Fitting a nanobody to a bacterial DUF1905 domain

The site on this bacterial DUF1905 domain-containing protein mixes tryptophans and phenylalanines with charged side chains and exposed loop backbone. A binder has to cover the rings while leaving the polar groups with partners or access to water. Every structure and binding outcome described here was computed, not measured.

Target sequence: MFEADLVRWPGESAWVFAPVPAEHAPERAGAFGRVPVTATVDGTRWATSVWRDKEAGWLLAVPKRIRAGKDHGDVVRVEVEVDPSRLGT

Starting nanobody: QVQLVESGGGLVQPGRSLRLSCAASGYSVSFYAMAWYRQAPGKQRELVASILDEELIYYADSVKGRFTISRDNGKNTVYLQMNSLKPEDTAVYYCNVMFQGYWGQGTQVTVSS

Modelled complex:
């Protein structure tokens, strides 16, 4: 579990991400820098992926339905668990 | 290595439609962040539309309501449906695998009377 400051990506985009620190991120990325995970944000658990950006590191997209009104600059509590059943999909 | 090939560009009159395709080889596009960018002569490349999973779709304000991004997992292809085209939509359109920096070579769209 870790805390993350939400970041809106990039500029005018509607996408909001939680940066994933290296110690909580997958040790290796699949093709296209994607690893399927089960994520928990502020106690809400769902299936998604983390994405390896060349400059920003690992990112977790946090949909509007999950972040419950939180936005850029707000803090969330995050858990990320690699989902081996979805690797290679 | 990932290969991205755009097609569907052309010369059309204002108000008409085109559908761009981006065919990917190597890996499935159904779980990746895919985007369409465009670049007009003398201007910077701009994000037009993007799709991350089924849930996160973005459109630039200049195309919202006219363009639709979609994908067909069976054909490993991402589309950009462009309706009500305007001269200011004239550009080379590129598809892109976001985060990883893979780009296609682009397809020209020209909207002119």
């Amino acid at each position: 579990m870790f805390e993350a400051d939400l970041v809106r990506w990039p500029g005018e985009s509607a996408w909001v991400f939680a940066p994933v620190p290296a110690e909580h991120a997958p040790e290796r990325a699949g093709a296209f820098g994607r690893v399927p995970v089960t994520a928990t944000v502020d106690g809400t658990r769902w299936a998604t992926s983390v994405w390896r950006d060349k400059e920003a590191g690992w990112l977790l997209a946090v949909p509007k339905r999950i972040r419950a009104g939180k936005d850029h600059g707000d803090v969330v509590r995050v858990e990320v668990e690699v989902d081996p059943s979805r690797l290679g999909t | 290595q990932v290969q991205l090939v755009e097609s569907g560009g052309g010369l059309v009159q204002p108000g008409r439609s085109l559908r761009l395709s981006c065919a990917a080889s190597g890996y499935s596009v159904s779980f990746y962040a895919m985007a369409w960018y465009r670049q007009a002569p003398g201007k910077q490349r701009e994000l037009v539309a993007s799709i991350l999973d089924e849930e996160l779709i973005y459109y630039a304000d200049s195309v919202k309501g006219r363009f639709t991004i979609s994908r067909d997992n069976g054909k490993n292809t991402v589309y950009l449906q462009m309706n009500s085209l305007k001269p200011e939509d004239t550009a080379v359109y590129y598809c892109n695998v976001m985060f990883q920096g893979y780009w296609g070579q682009g397809t020209q769209v020209t909207v002119s009377s």

Residues are numbered sequentially along each chain, not by an antibody scheme. Edits always refer to the binder, and each round was compared with the working design, the best up to that point.

Round 1 made L56F and Y58V in CDR2. The leucine had rested on target W15 and P63, and the tyrosine on target E12 and S13. Predicted binding was essentially unchanged, and neither edit was kept. The new phenylalanine touched target W15, W46, T48 and P63, while the valine lay against target A14 and W15. Extra coverage by one residue may have offset the contacts given up by the other.

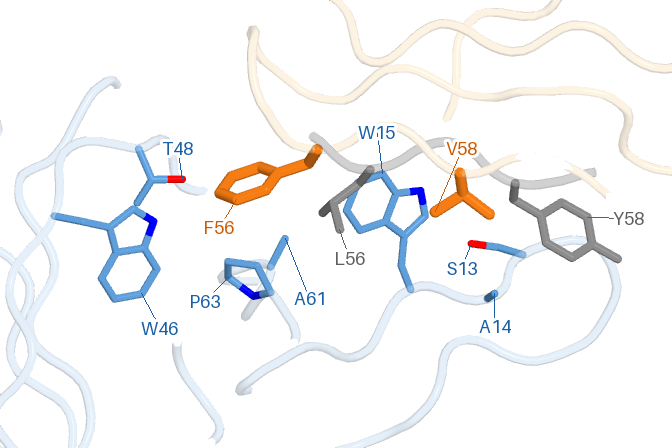
L56F and Y58V near target W15, W46, T48 and P63, with old side chains gray, new ones orange and target residues blue. The close-ups each come from a single predicted structure, whose polar contacts are dashed; the description keeps to bonds found in a majority of the models.

Round 2 paired Y32R in CDR1 with V97P in CDR3. The tyrosine had touched target A31, F32, R34 and W51 and hydrogen-bonded to the A31 backbone; the valine had no steady contact. The variant scored below the working design and was dropped. It could not be placed reliably on the target. An arginine near target R34 could be repelled, and proline could distort CDR3, but neither effect was isolated.

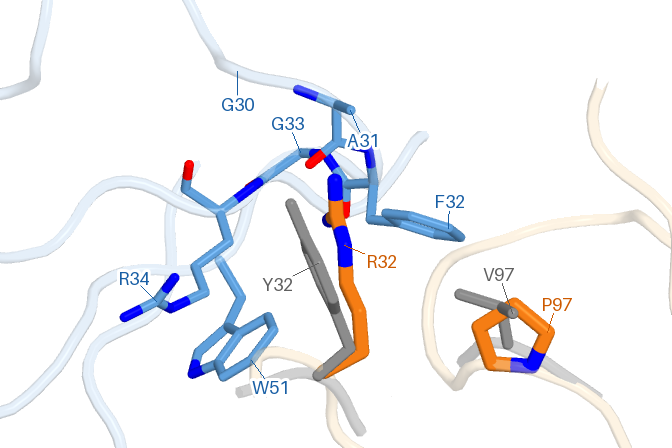
Y32R and V97P laid onto the earlier design's pose, near target A31, F32, R34 and W51.

Round 3 tried Y102R, replacing a CDR3 ring that leaned on target F32. The variant scored level with the working design and was set aside. The arginine sat near the like charge of target K54, while binder F31 picked up contact with target F32, perhaps compensating.

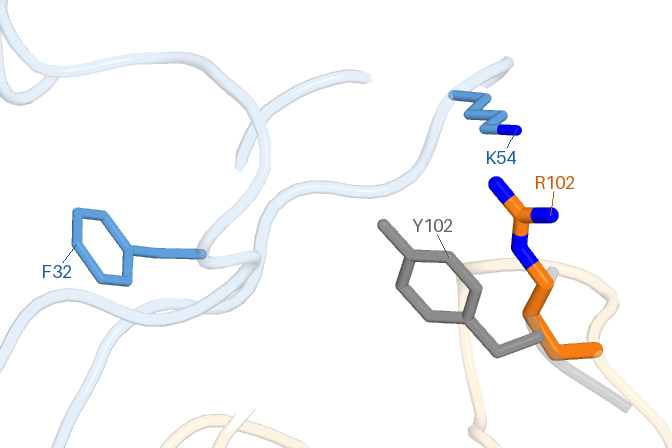
Y102R with target F32 and K54.

Round 4 combined I51H and L52I in CDR2. The isoleucine had only grazed target W15, whereas the leucine lay against target W15, F17 and W51. Predicted binding held steady, and the working design stayed. Binder H51 made no lasting contact, and I52 met the same three rings, suggesting that a similarly sized aliphatic residue could serve there.

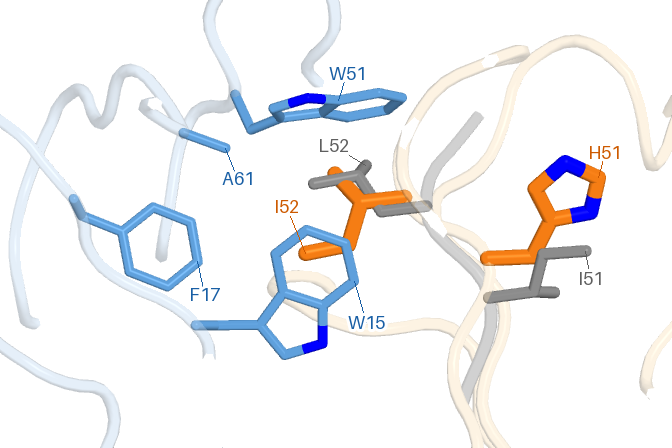
I51H and L52I with target W15, F17, W51 and A61.

Round 5 made Y27E in CDR1, where the tyrosine had touched target F32. The edit was predicted neither to boost nor to diminish binding and was not retained. The glutamate found no steady partner, so the original ring contact was probably dispensable.

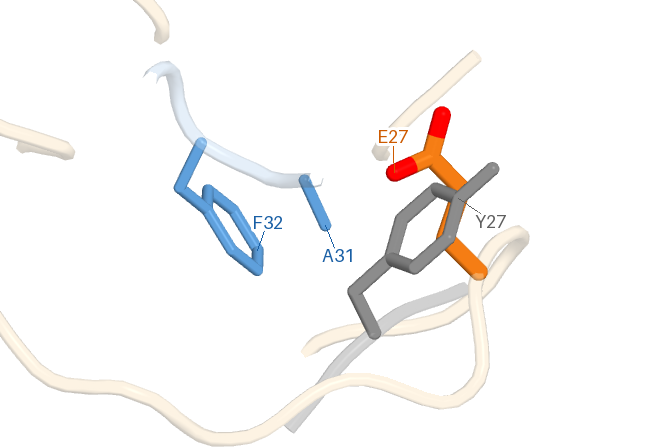
Y27E with target A31 and F32.

Round 6 joined L52Y with F99R. The leucine had contacted target W15, F17 and W51, and the CDR3 phenylalanine had nestled among target W9, F17, W51, D53 and L59. Predicted binding was weaker, and the pair was discarded. No dependable pose emerged. Crowding by tyrosine or a charge among nonpolar groups could each explain the loss.

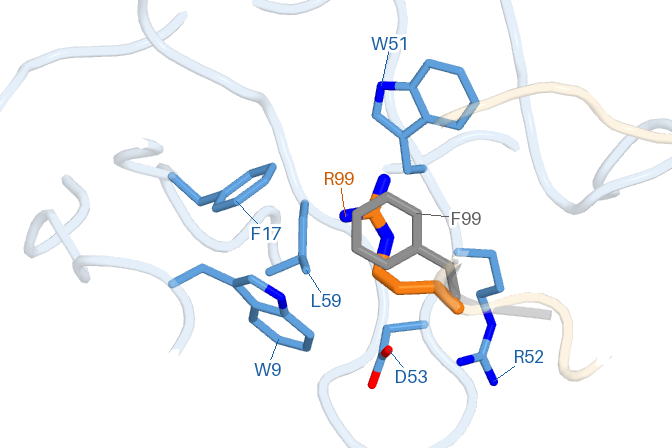
F99R laid onto the earlier design's pose, among target W9, F17, W51, D53 and L59.

Round 7 made L56F alone, replacing the leucine on target W15 and P63. The edit was predicted to boost binding greatly, and the variant became the working design. The ring kept both contacts and added target A61 and V62, probably filling this nonpolar patch more completely. In hindsight, Y58V appeared to have cancelled the benefit in round 1, where the ring sat differently.

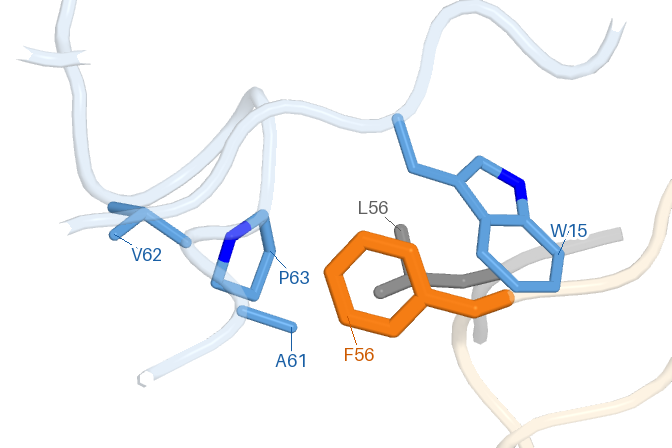
L56F with target W15, A61, V62 and P63.

Round 8 made F31N and Y32F in CDR1. In the working design, the phenylalanine had touched target R34 and the tyrosine target F32. The variant scored above it, and both edits were carried forward. Binder N31 touched target F32 and formed backbone-to-backbone hydrogen bonds with target G33 and R34, while binder F32 merely brushed target A31, G33 and W51. Binder S30 also gained a backbone hydrogen bond involving target R34. The loop may have settled more favorably, though neither edit could be credited alone.

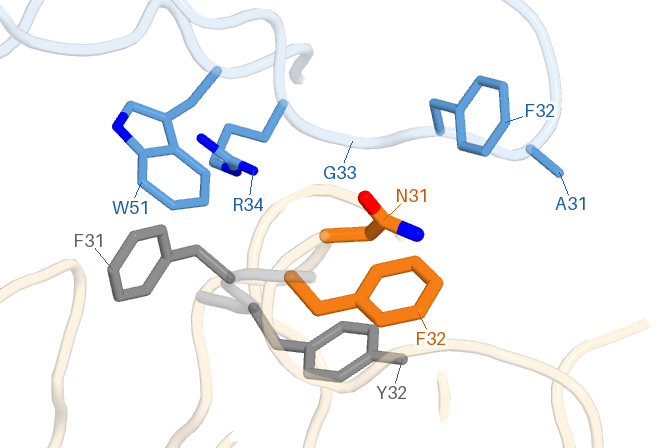
F31N and Y32F near target A31, F32, G33, R34 and W51, with the old binder laid onto the new pose.

Round 9 tested N31H with F56N. The asparagine had touched target F32 and paired with the G33 and R34 backbone; the phenylalanine had covered target W15, A61, V62 and P63. Predicted binding was much weaker, and both edits were dropped. Binder H31 retained only target F32, and N56 only target W15. Trading the ring for a small polar amide was a likely cause, given round 7, although the histidine may have contributed.

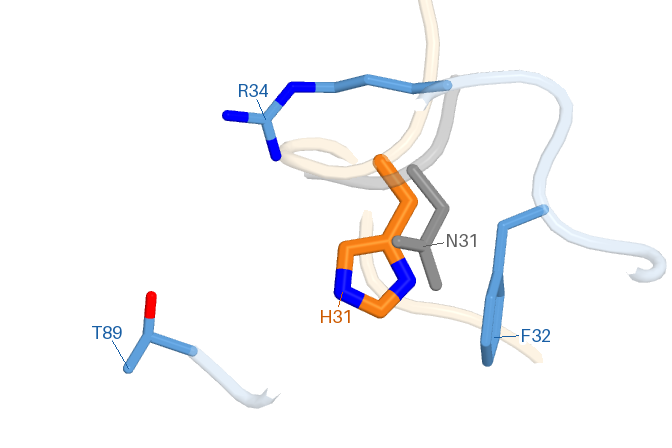
N31H with target F32, R34 and T89.

Round 10 combined F32Y and V97G. The binder's phenylalanine had lightly touched target A31, G33 and W51, and the valine had no steady partner. This variant scored far below the working design and was not kept. The tyrosine only skimmed target W51, the glycine made no steady contact, and binder S30 lost a hydrogen bond to the target T89 backbone. These modest shifts did not explain so large a drop.

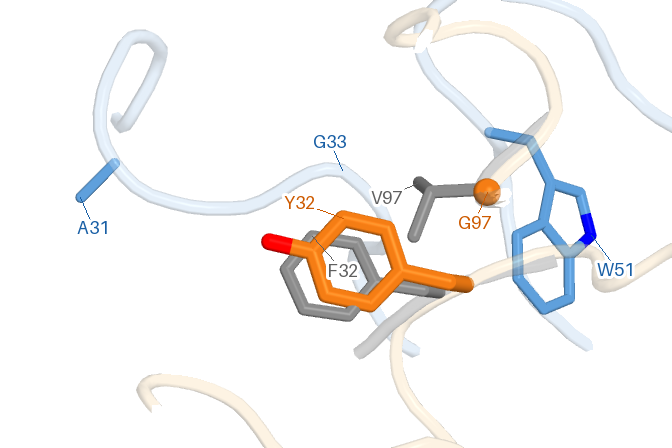
F32Y and V97G with target A31, G33 and W51.

Round 11 made F32V and F56I. The first ring had brushed target A31, G33 and W51, and the second had spanned target W15, A61, V62 and P63. The pair was predicted to diminish binding sharply and was discarded. The valine touched target F32, and binder S30 lost its hydrogen bonds with target R34 and T89. The isoleucine reached only target W15 and P63, as leucine had, suggesting that nonpolar character alone was not enough at position 56.

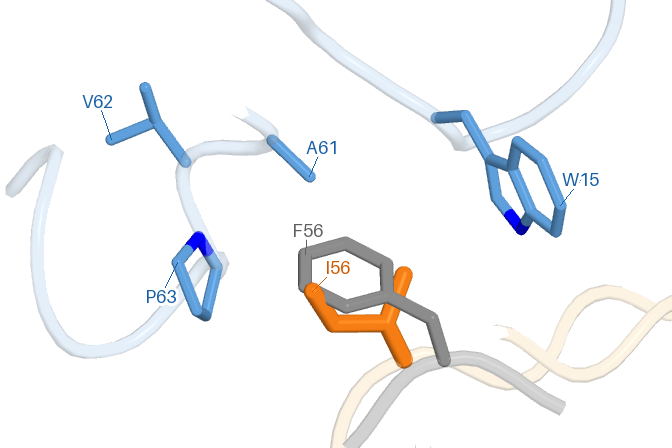
F56I with target W15, A61, V62 and P63.

Round 12 paired F32Y with E55D. The binder's phenylalanine had grazed target A31, G33 and W51, while the CDR2 glutamate touched target P63 and formed a salt bridge with target R65. Predicted binding was weaker, so the working design stood. The shorter aspartate kept both interactions. The tyrosine lay on target F32, and binder S30 lost its hydrogen bond with target R34. With round 10, this cast suspicion on the restored hydroxyl, although it was never tested alone.

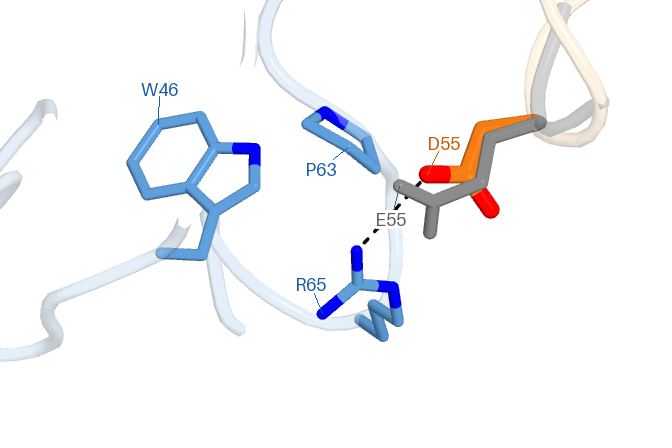
E55D with target W46, P63 and R65.

Round 13 made L52F and Q100Y. The leucine had sat against target W15, F17 and W51, and the CDR3 glutamine had hydrogen-bonded to the target R52 backbone. The variant scored far below the working design and was dropped. Its placement was too uncertain to assign contacts. Either ring might have been too bulky, and the glutamine's amide was gone.

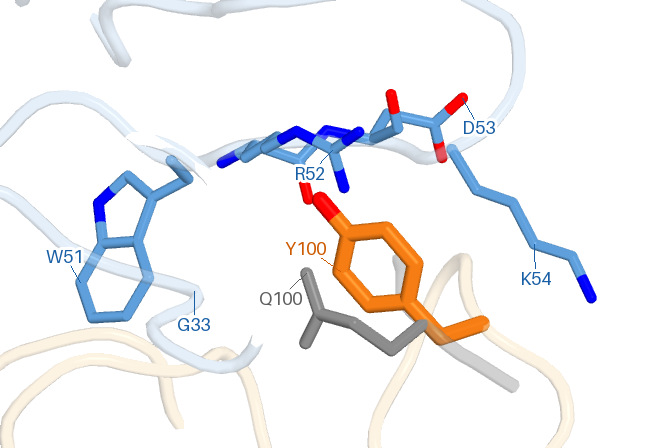
Q100Y laid onto the earlier design's pose, near target G33, W51, R52, D53 and K54.

Round 14 tried L52A with F99Y. Both original residues had touched target F17 and W51; the leucine also met target W15, while the phenylalanine met target W9 and D53 and paired backbones with target K54. Much weaker binding was predicted, and neither edit was retained. The modelled complex had no trustworthy pose. Alanine may have left a gap, or the hydroxyl may have lacked room among the rings.

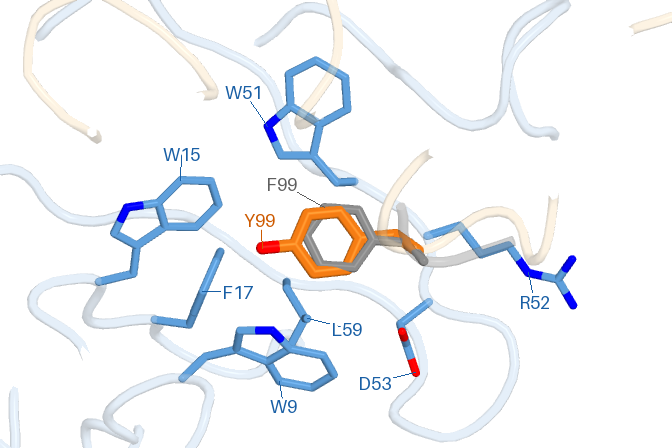
F99Y with target W9, W15, F17, W51, D53 and L59.

Round 15 combined N31I and V97G. The asparagine had touched target F32 and paired with the G33 and R34 backbone; the valine had no steady contact. Predicted binding was stronger, and the variant became the working design. The isoleucine touched target F32 without those hydrogen bonds, and the glycine had no steady partner. Binder A24 now met target F32, and binder F32 settled against target R34 and W51. Better nonpolar packing may have outweighed the lost bonds, though the two edits were not separated. Glycine at 97 was evidently acceptable in this setting.

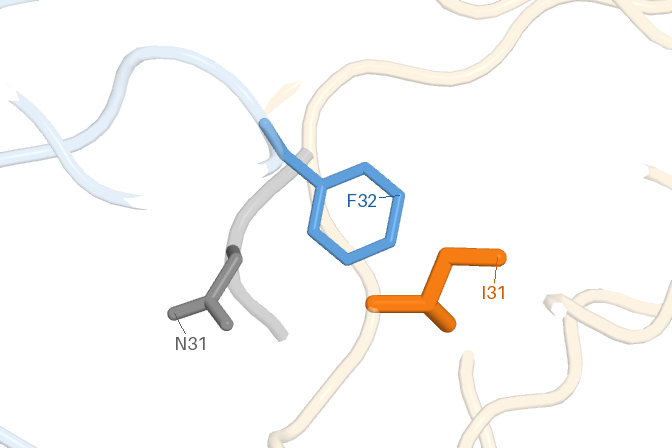
N31I beside target F32, with the old binder laid onto the new pose.

Round 16 made L52M and F99H. The leucine had contacted target W15, F17 and W51, and the phenylalanine target W9, F17, W51, D53 and the K54 backbone. The edits were predicted to diminish binding greatly and were not kept. No convincing pose was found. A flexible methionine or a smaller, more polar ring may have fitted the aromatic cluster poorly.

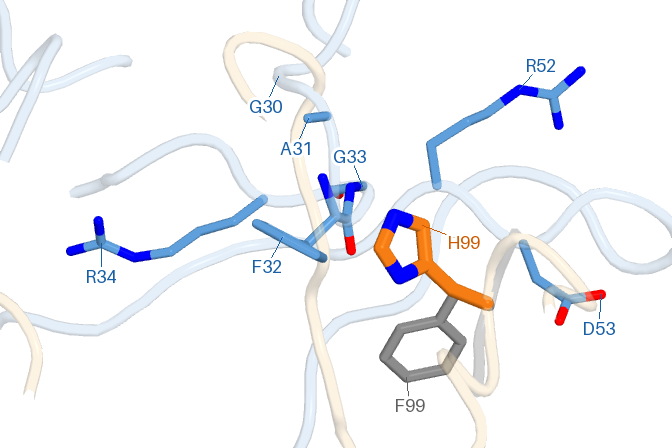
F99H laid onto the earlier design's pose, with target F32, R34, R52 and D53.

The best design was that of round 15, carrying F31I, Y32F, L56F and V97G relative to the start. It scored far above the starting nanobody, with a confidently predicted interface.

Final sequence: QVQLVESGGGLVQPGRSLRLSCAASGYSVSIFAMAWYRQAPGKQRELVASILDEEFIYYADSVKGRFTISRDNGKNTVYLQMNSLKPEDTAVYYCNGMFQGYWGQGTQVTVSS

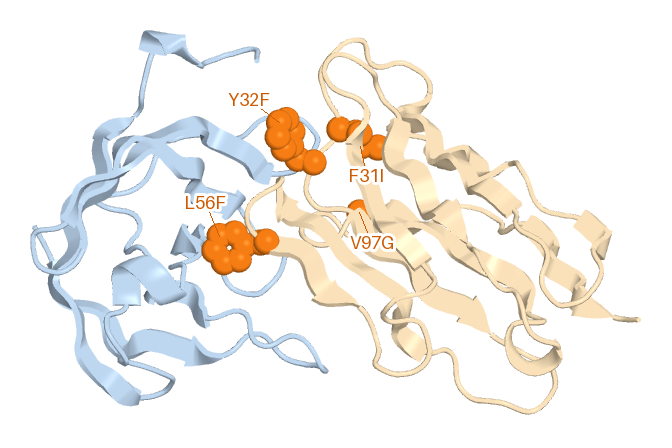
The whole final complex, with the target pale blue, the binder pale orange and side chains that differ from the start as orange spheres.

The predictions favor nonpolar side chains closely fitted to this target's rings. The clearest preference is for phenylalanine at binder position 56, covering target W15, A61, V62 and P63, with binder Y58 retained beside target E12 and S13. Binder L52 and F99 share target F17 and W51 and appear central. Isoleucine was tolerated at 52, but every other variant at either position lost a reliable pose, always with two edits present.

In CDR1, the predictions favor isoleucine at 31 against target F32 and phenylalanine at 32 against target R34 and W51, in combination with glycine at 97 in CDR3. Around these contacts, the model retains an acid at binder 55 for target R65 and glutamine at binder 100 for the target R52 backbone. Binder positions 27 and 102 seemed permissive in the starting design. The predictions argue against smaller side chains at 56, tyrosine or valine at 32 in the reworked loop, and charged or more polar replacements at 99, although these warnings rest largely on paired edits.